The target is a polyketide cyclase/dehydrase/lipid transport protein from Sphingobacterium.

Target sequence: MNFKLIALALFIFLNIGHSKAQMAAAKKVEWSVNVELDVPIERDSLWSLLKDYTLVSKLSEGYVTSIVNKDNIQPILREVTFADGSKREELLKQVDEQHRFLAFDYKDTSLPKGIKDVMFAFFTKELDDSNSRVSWLVRVEGDKDAKDALIKRLNIEMQSYRAGYSKYLNAKPKVVEMMRMN

Starting minibinder: SDSDSDLAQSRDPRARKLYSLAVAAPTDPGAKREFLDLLRPLDDSELVFQMREGVTGPGLVSKEEIDAAMR

Folding the sequences together gives this model.
Amino acid sequence: MNFKLIALALFIFLNIGHSKAQMAAAKKVEWSVNVELDVPIERDSLWSLLKDYTLVSKLSEGYVTSIVNKDNIQPILREVTFADGSKREELLKQVDEQHRFLAFDYKDTSLPKGIKDVMFAFFTKELDDSNSRVSWLVRVEGDKDAKDALIKRLNIEMQSYRAGYSKYLNAKPKVVEMMRMN
Amino acid sequence: SDSDSDLAQSRDPRARKLYSLAVAAPTDPGAKREFLDLLRPLDDSELVFQMREGVTGPGLVSKEEIDAAMR
Repeated sequence: MNFKLIALALFIFLNIGHSKAQMAAAKKVEWSVNVELDVPIERDSLWSLLKDYTLVSKLSEGYVTSIVNKDNIQPILREVTFADGSKREELLKQVDEQHRFLAFDYKDTSLPKGIKDVMFAFFTKELDDSNSRVSWLVRVEGDKDAKDALIKRLNIEMQSYRAGYSKYLNAKPKVVEMMRMN
Repeated sequence: SDSDSDLAQSRDPRARKLYSLAVAAPTDPGAKREFLDLLRPLDDSELVFQMREGVTGPGLVSKEEIDAAMR
């Protein structure tokens, strides 16, 4: 077999592969952790709480004790401290004011052994004029055993946000009405 | 199911429409404009995220083009 035929076959294969890759269906990000809460506030009020990292200790019932920005260079590096004293560094990649969601990743140096990537996305959704939904979603990529262990821990973290938001917002509905009258 | 995870075969007709426009956009400026016009007012933040992650890239609508259209 002469290499001109082999070279032609490789060229055709590469072009077919390239065209197929361009036409290949994009896949949705598949979430490893999916925690949601419906809250009795309008979406923009929810968004104001969600993007304010200084509220996270209260809104996690102390599961997270602090979040601090380590710089102001995009993507913003943040350090998260948990109640057990452990820390995580993360990179805030997206704060979408138009669509009211944020997304961030583990910084590579914070990835546990066997984990390739961890991505968080926190979404808001309008349910009606006075009600909205927050979703705390996480994708974990890595080796199966490492991934399964981290998913369990991250699910606890996301559930702490659900509990903190539920508690905080159930305590304040009448104050919002009085503020609007001013 | 596999159809739910695949944007081309999503059970959400909004996702299928946006995907088809994004695929056409490199050679059809009308499709690109329609993609961006449909995305901008969309109130489903997860769908917006999924489009930014799933249908941008070399030869497709870029994340920069999406960001500019959202201003």

The structures and binding effects described here are computed estimates, which only experiments could confirm.

Step 1. What does L39A+L42Q+F49V do to the starting design, our first template?

Result: The combination is expected to hurt greatly, and the model cannot place the variant reliably. In the template, Phe49 of the binder's third helix lies against a hydrophobic patch formed by target Val29, Trp31, Phe101, Met119, Ala121 and Phe123. Valine is probably too small to cover it, though the two leucines, both near target His99, may also matter.

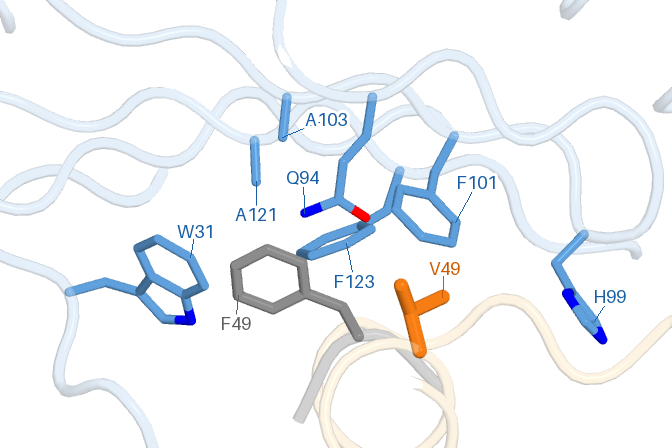
F49V laid onto the template's pose near target Trp31, Phe101 and Phe123, with the old side chain gray, the new one orange and target residues blue. In every panel, a dashed line is a polar contact in that particular model; the text counts only contacts that most of the models share.

Step 2. How does S5T+E53Q+P58E compare with the start?

Result: This is expected to be a much stronger binder, and it becomes the template. Thr5, in the binder's opening loop, keeps the backbone hydrogen bond to target Lys28 and adds contact with Glu30. In the third helix, Gln53 trades contact with target Val29 for Met119 and a hydrogen bond to Gln94. Where proline made no lasting contact, Glu58 meets target Ala25 and Ala26, bonding to the latter's backbone. Any of these could contribute.

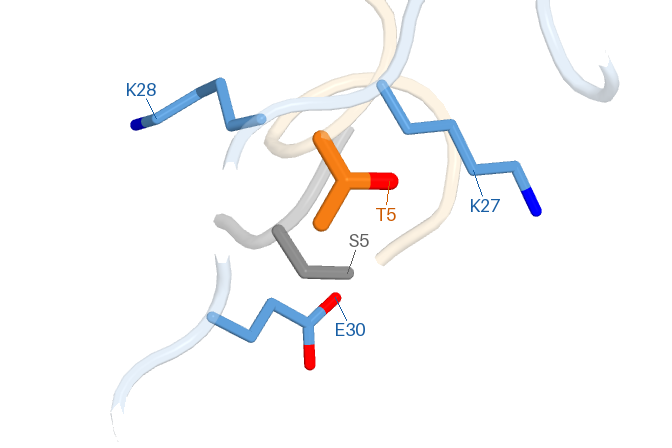
S5T beside target Lys27, Lys28 and Glu30.

Step 3. What happens with T5I+A8K?

Result: The pair is expected to hurt. Binder Ile5 retains the backbone bond to target Lys28 but loses Glu30, perhaps because a small polar side chain suits that charged neighbor better. Binder position 8 makes no steady contact as either alanine or lysine.

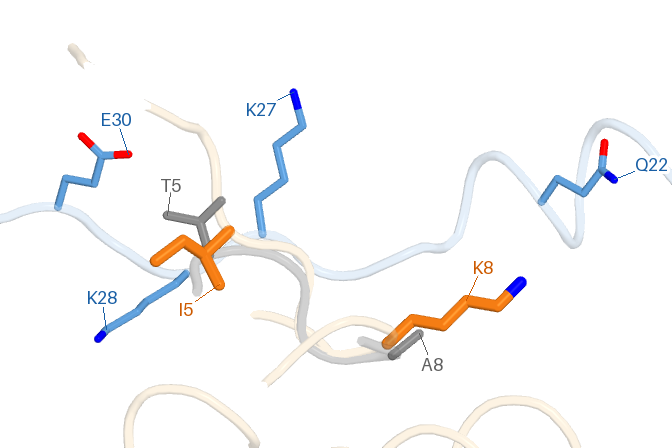
T5I+A8K near target Gln22, Lys27, Lys28 and Glu30.

Step 4. How does the template respond to D2N+M70A?

Result: A weaker binder is expected. Met70, in the binder's last helix, rests against target Gln98 and His99, while alanine only grazes Gln98. Binder Arg52 also loses its salt bridge to target Asp96. Position 2 stays clear of the target, so shortening the methionine is the likelier cause.

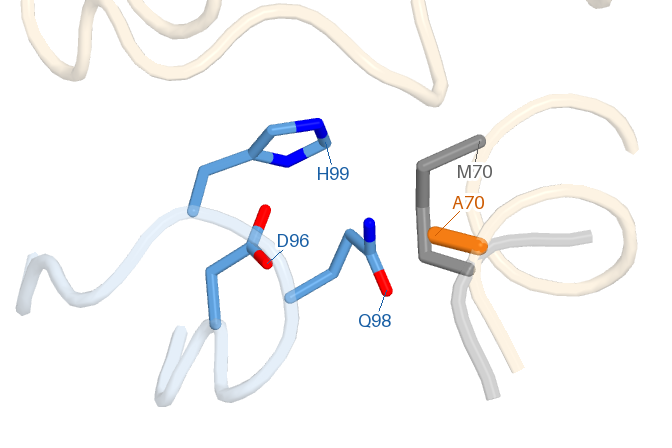
M70A with target Asp96, Gln98 and His99.

Step 5. What about the conservative pair L7V+R40K?

Result: These changes are expected to hurt. Lys40, in the binder's second helix, reproduces arginine's contacts with target Gln98 and His99. Binder Val7 keeps its backbone bond to target Ala26 but no longer reaches Lys28, and Thr5 loses target Glu30. Leucine's extra length probably helps seat the opening loop.

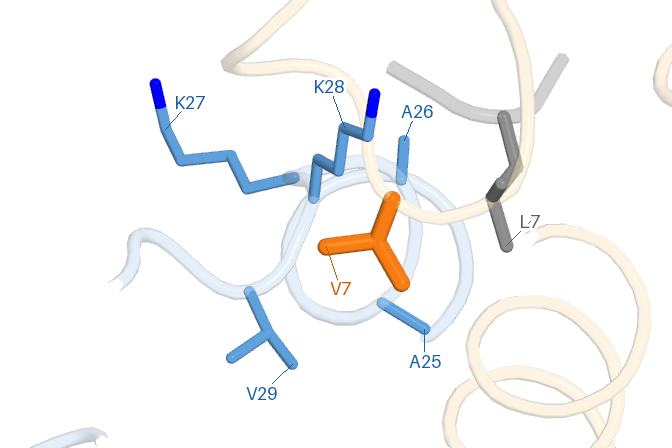
L7V along target Ala25 to Val29, with the old binder laid onto the new pose.

Step 6. Where does Q9N+Q53V leave the design?

Result: Binding is expected to stay about the same, and the template is kept. Binder Val53 gives up target Gln94 and Met119 and only brushes Val29. Binder Arg52 and Asp67 make new contacts with Gln94, which may compensate. Position 9 has no steady contact either way.

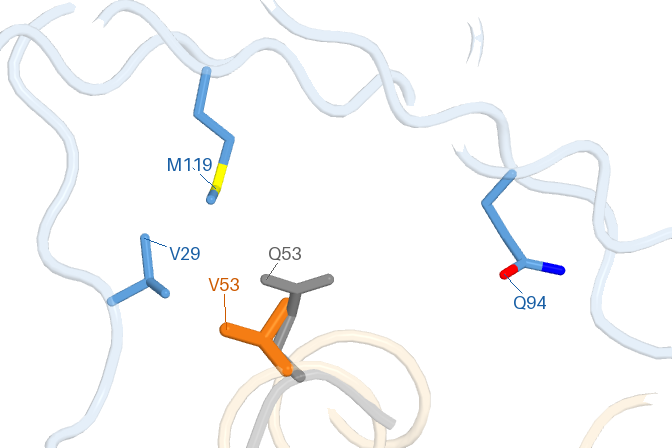
Q53V among target Val29, Gln94 and Met119.

Step 7. What follows from E46S+F49Q+E58D, all in the third helix?

Result: The variant is expected to be a far weaker binder, and its position on the target is uncertain. Polar glutamine replaces the binder's Phe49 ring on the hydrophobic patch, serine is probably too short for Glu46's hydrogen bond to target Trp31, and aspartate has less reach toward target Ala26. The pattern fits step 1, although neither step isolates Phe49.

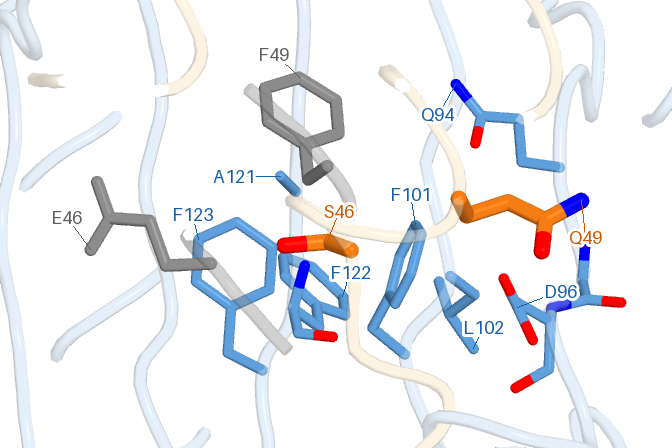
F49Q and E46S laid onto the template's pose near target Phe101, Ala121 and Phe123.

Step 8. What is the effect of E46D+R52N?

Result: It is expected to hurt severely. Binder Asp46 keeps the charge and the contact with target Phe123 but loses the hydrogen bond to Trp31. Binder Asn52, short and neutral, loses arginine's bond to target Gln94 and salt bridge to Asp96. Both positions plausibly need length to deliver their polar groups.

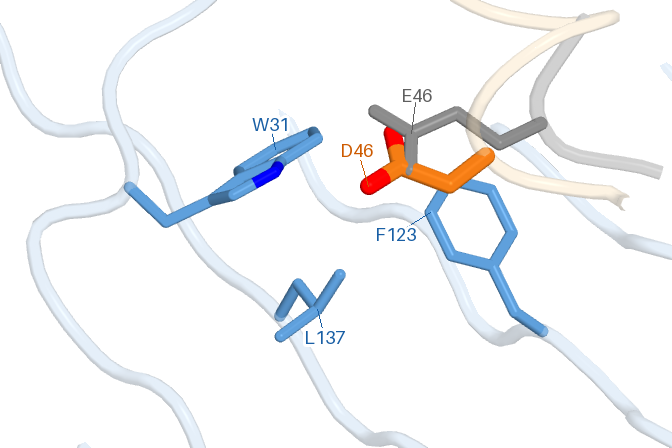
E46D beside target Trp31, Phe123 and Leu137.

Step 9. How does Y19F+D43E+S45M fare?

Result: A much weaker binder is expected, and the pose shifts. Phe19, in the binder's first helix, leaves target Ala26, and loop residue Glu43 loses the backbone bond to target Arg43. Binder Ser45 sat against target Phe101 and Phe123 and bonded to the Thr124 backbone, whereas methionine holds no steady contact. It lacks the hydroxyl and may be too bulky for that spot.

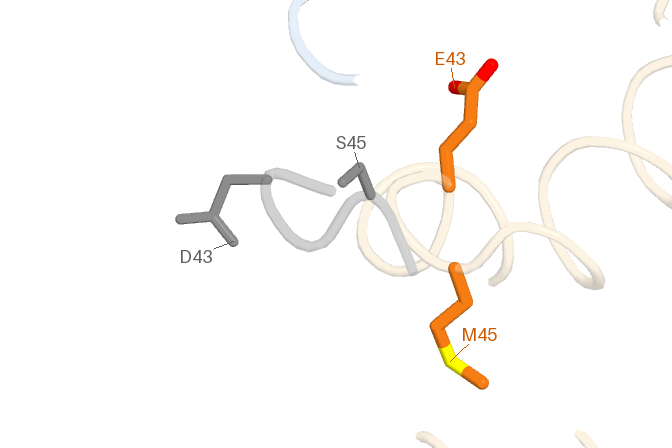
S45M and D43E, with the old binder laid onto the new pose and no target residue near enough to draw.

Step 10. What does D2N+Q50N bring?

Result: This pair is expected to hurt. Asn50, in the binder's third helix, still touches target Lys28 and bonds to the Val29 backbone, but no longer nestles against Val29. Binder Leu7 loses target Lys28, and Glu58 loosens against Ala26. The shorter amide may disturb the fit along this target loop, though D2N, also present in step 4, cannot be ruled out.

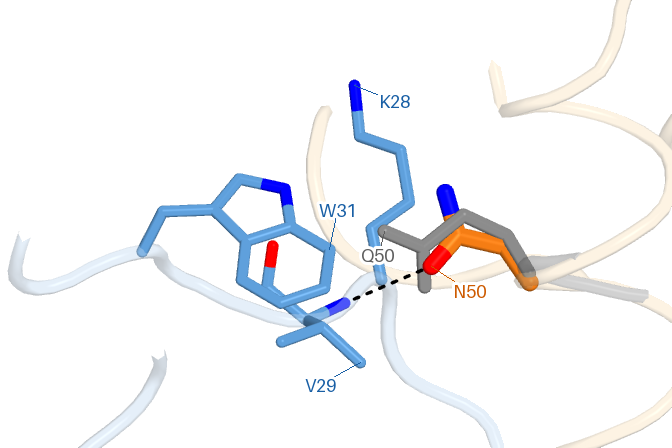
Q50N next to target Lys28, Val29 and Trp31.

Step 11. What happens to the design with T5V+L7G?

Result: It is expected to be a weaker binder. The opening loop loses its backbone hydrogen bonds to target Lys28 and Ala26, leaving only glancing contact. Valine lacks threonine's hydroxyl, and glycine removes a side chain while adding flexibility, so the loop is probably harder to hold in place.

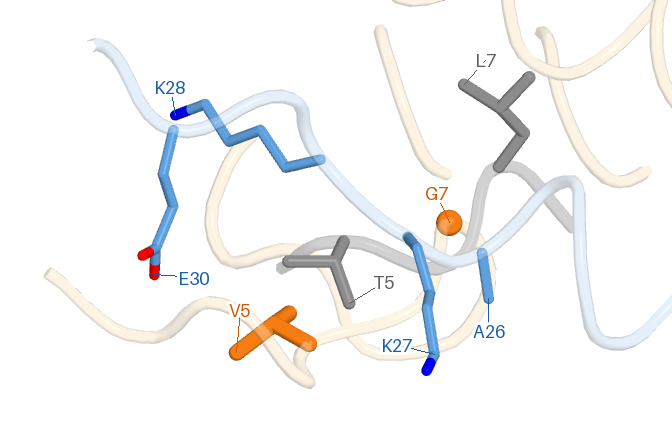
T5V+L7G along target Ala26, Lys27, Lys28 and Glu30.

Step 12. And D4E+A8N, in the same loop?

Result: Little difference is expected, so the template stands. Binder Glu4 skims target Lys28 and Asn8 settles against target Ala25, where neither position had a steady contact. These peripheral additions appear to count for little.

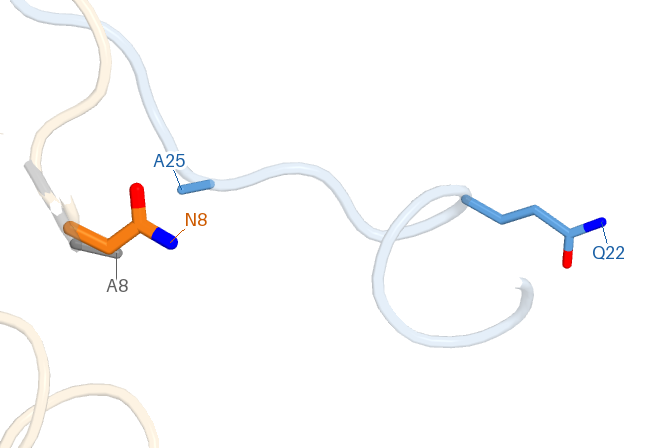
A8N near target Gln22 and Ala25.

Step 13. How does Y19H+D43Q+E46I compare?

Result: The changes are expected to hurt badly, and no dependable binding arrangement emerges. Isoleucine cannot make binder Glu46's hydrogen bond to target Trp31. The residues that met target Ala26 and Arg43 are replaced too, so the cause may be shared.

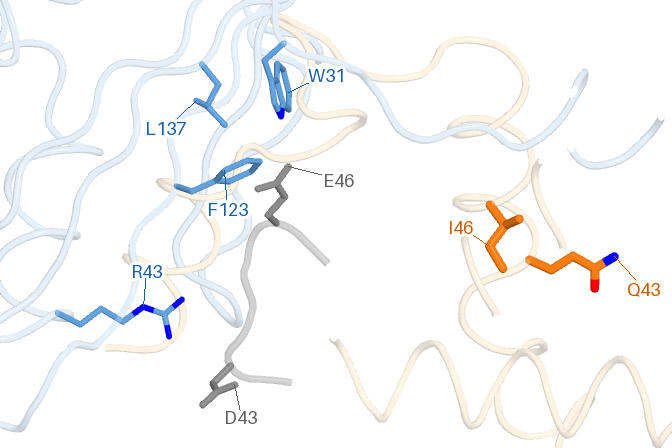
E46I and D43Q laid onto the template's pose near target Trp31, Arg43, Phe123 and Leu137.

Step 14. What comes of M51I+E58K?

Result: The pair is expected to help, and this variant becomes the template. Binder Lys58 stays against target Ala26 but bonds to the backbone of Ala24 instead. Lysine's amine suits a backbone carbonyl, and both lysine and glutamate serve here, suggesting that reach matters more than a particular charge. Binder position 51 has no steady target contact, though isoleucine could act through the fold.

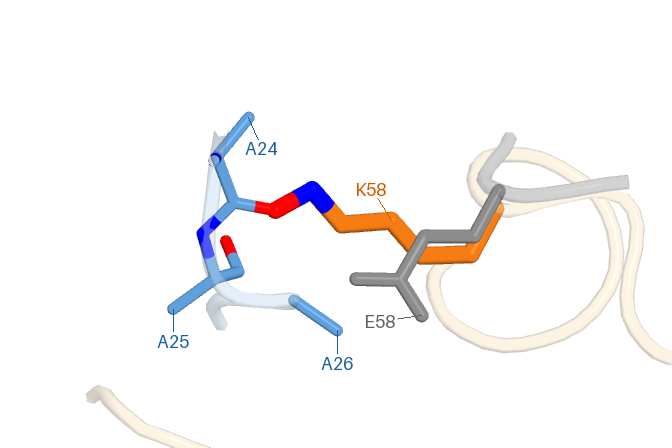
E58K beside target Ala24, Ala25 and Ala26.

Step 15. What does D43Y+V48L do to the new template?

Result: It is expected to make a far weaker binder. Binder Tyr43 loses the backbone bond to target Arg43. Leu48, in the third helix, touches target His99 and Phe101 as valine did, but binder Leu39 loses its bond to His99 and Ser45 loses target Phe123. The added bulk may push neighbors out of place.

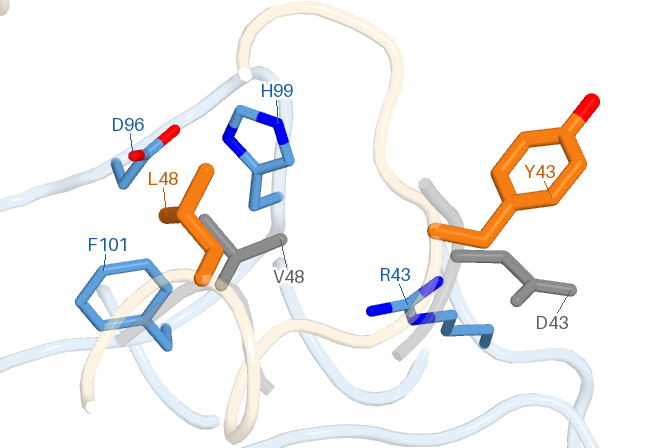
V48L and D43Y near target Arg43, Asp96, His99 and Phe101.

Step 16. What is the outcome of D6E+V23W+K58A?

Result: The combination is expected to hurt. Binder Ala58 loses the bond to target Ala24 and the contact with Ala26, consistent with a need for reach. Trp23, in the binder's first helix, gains target Ser19 and Gln22, apparently without making up the loss. Binder position 6 remains marginal.

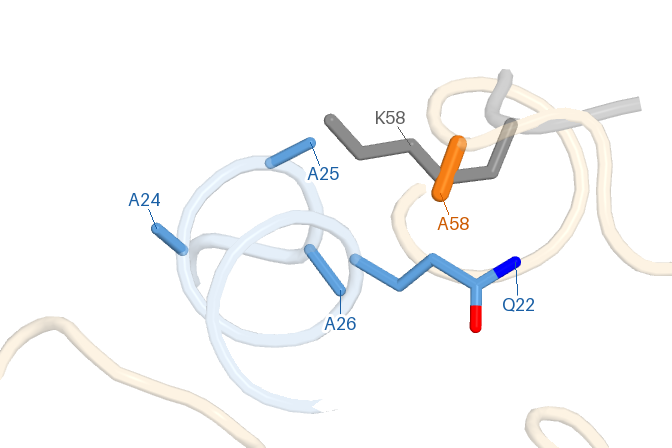
K58A near target Gln22, Ala24, Ala25 and Ala26.

The best design is the template from step 14, carrying S5T+M51I+E53Q+P58K. It is expected to be a much stronger binder than the start, and its interface is modelled with confidence.

Final sequence: SDSDTDLAQSRDPRARKLYSLAVAAPTDPGAKREFLDLLRPLDDSELVFQIRQGVTGKGLVSKEEIDAAMR

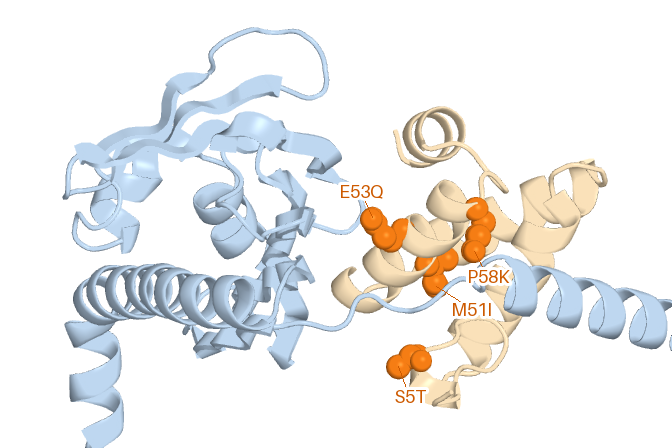
The final complex, with the target pale blue, the binder pale orange and side chains that differ from the start as orange spheres.

What does this target want from a binder? With the caution that changes were always tested in groups, the predictions favor a third helix that lays a large aromatic residue, Phe49, on the hydrophobic patch around target Trp31, Phe101 and Phe123. Beside it they favor compact Ser45 and Val48, with long polar side chains reaching outward: Glu46 to target Trp31, Gln50 to Val29 and Arg52 to Asp96.

Along the target loop from Ala24 to Glu30, they favor binder Thr5 and Leu7 pairing backbone to backbone, Tyr19 against Ala26, and a long hydrogen-bonding residue such as lysine at 58. On the other flank, they favor keeping binder Asp43 by target Arg43, and Leu39, Arg40 and Met70 by target Gln98 and His99. Binder positions 4, 9 and 53 appear more tolerant. The predictions argue against shrinking Phe49 or making it polar, shortening the side chains that reach across, putting glycine at 7, or adding bulk at 43, 45 and 48.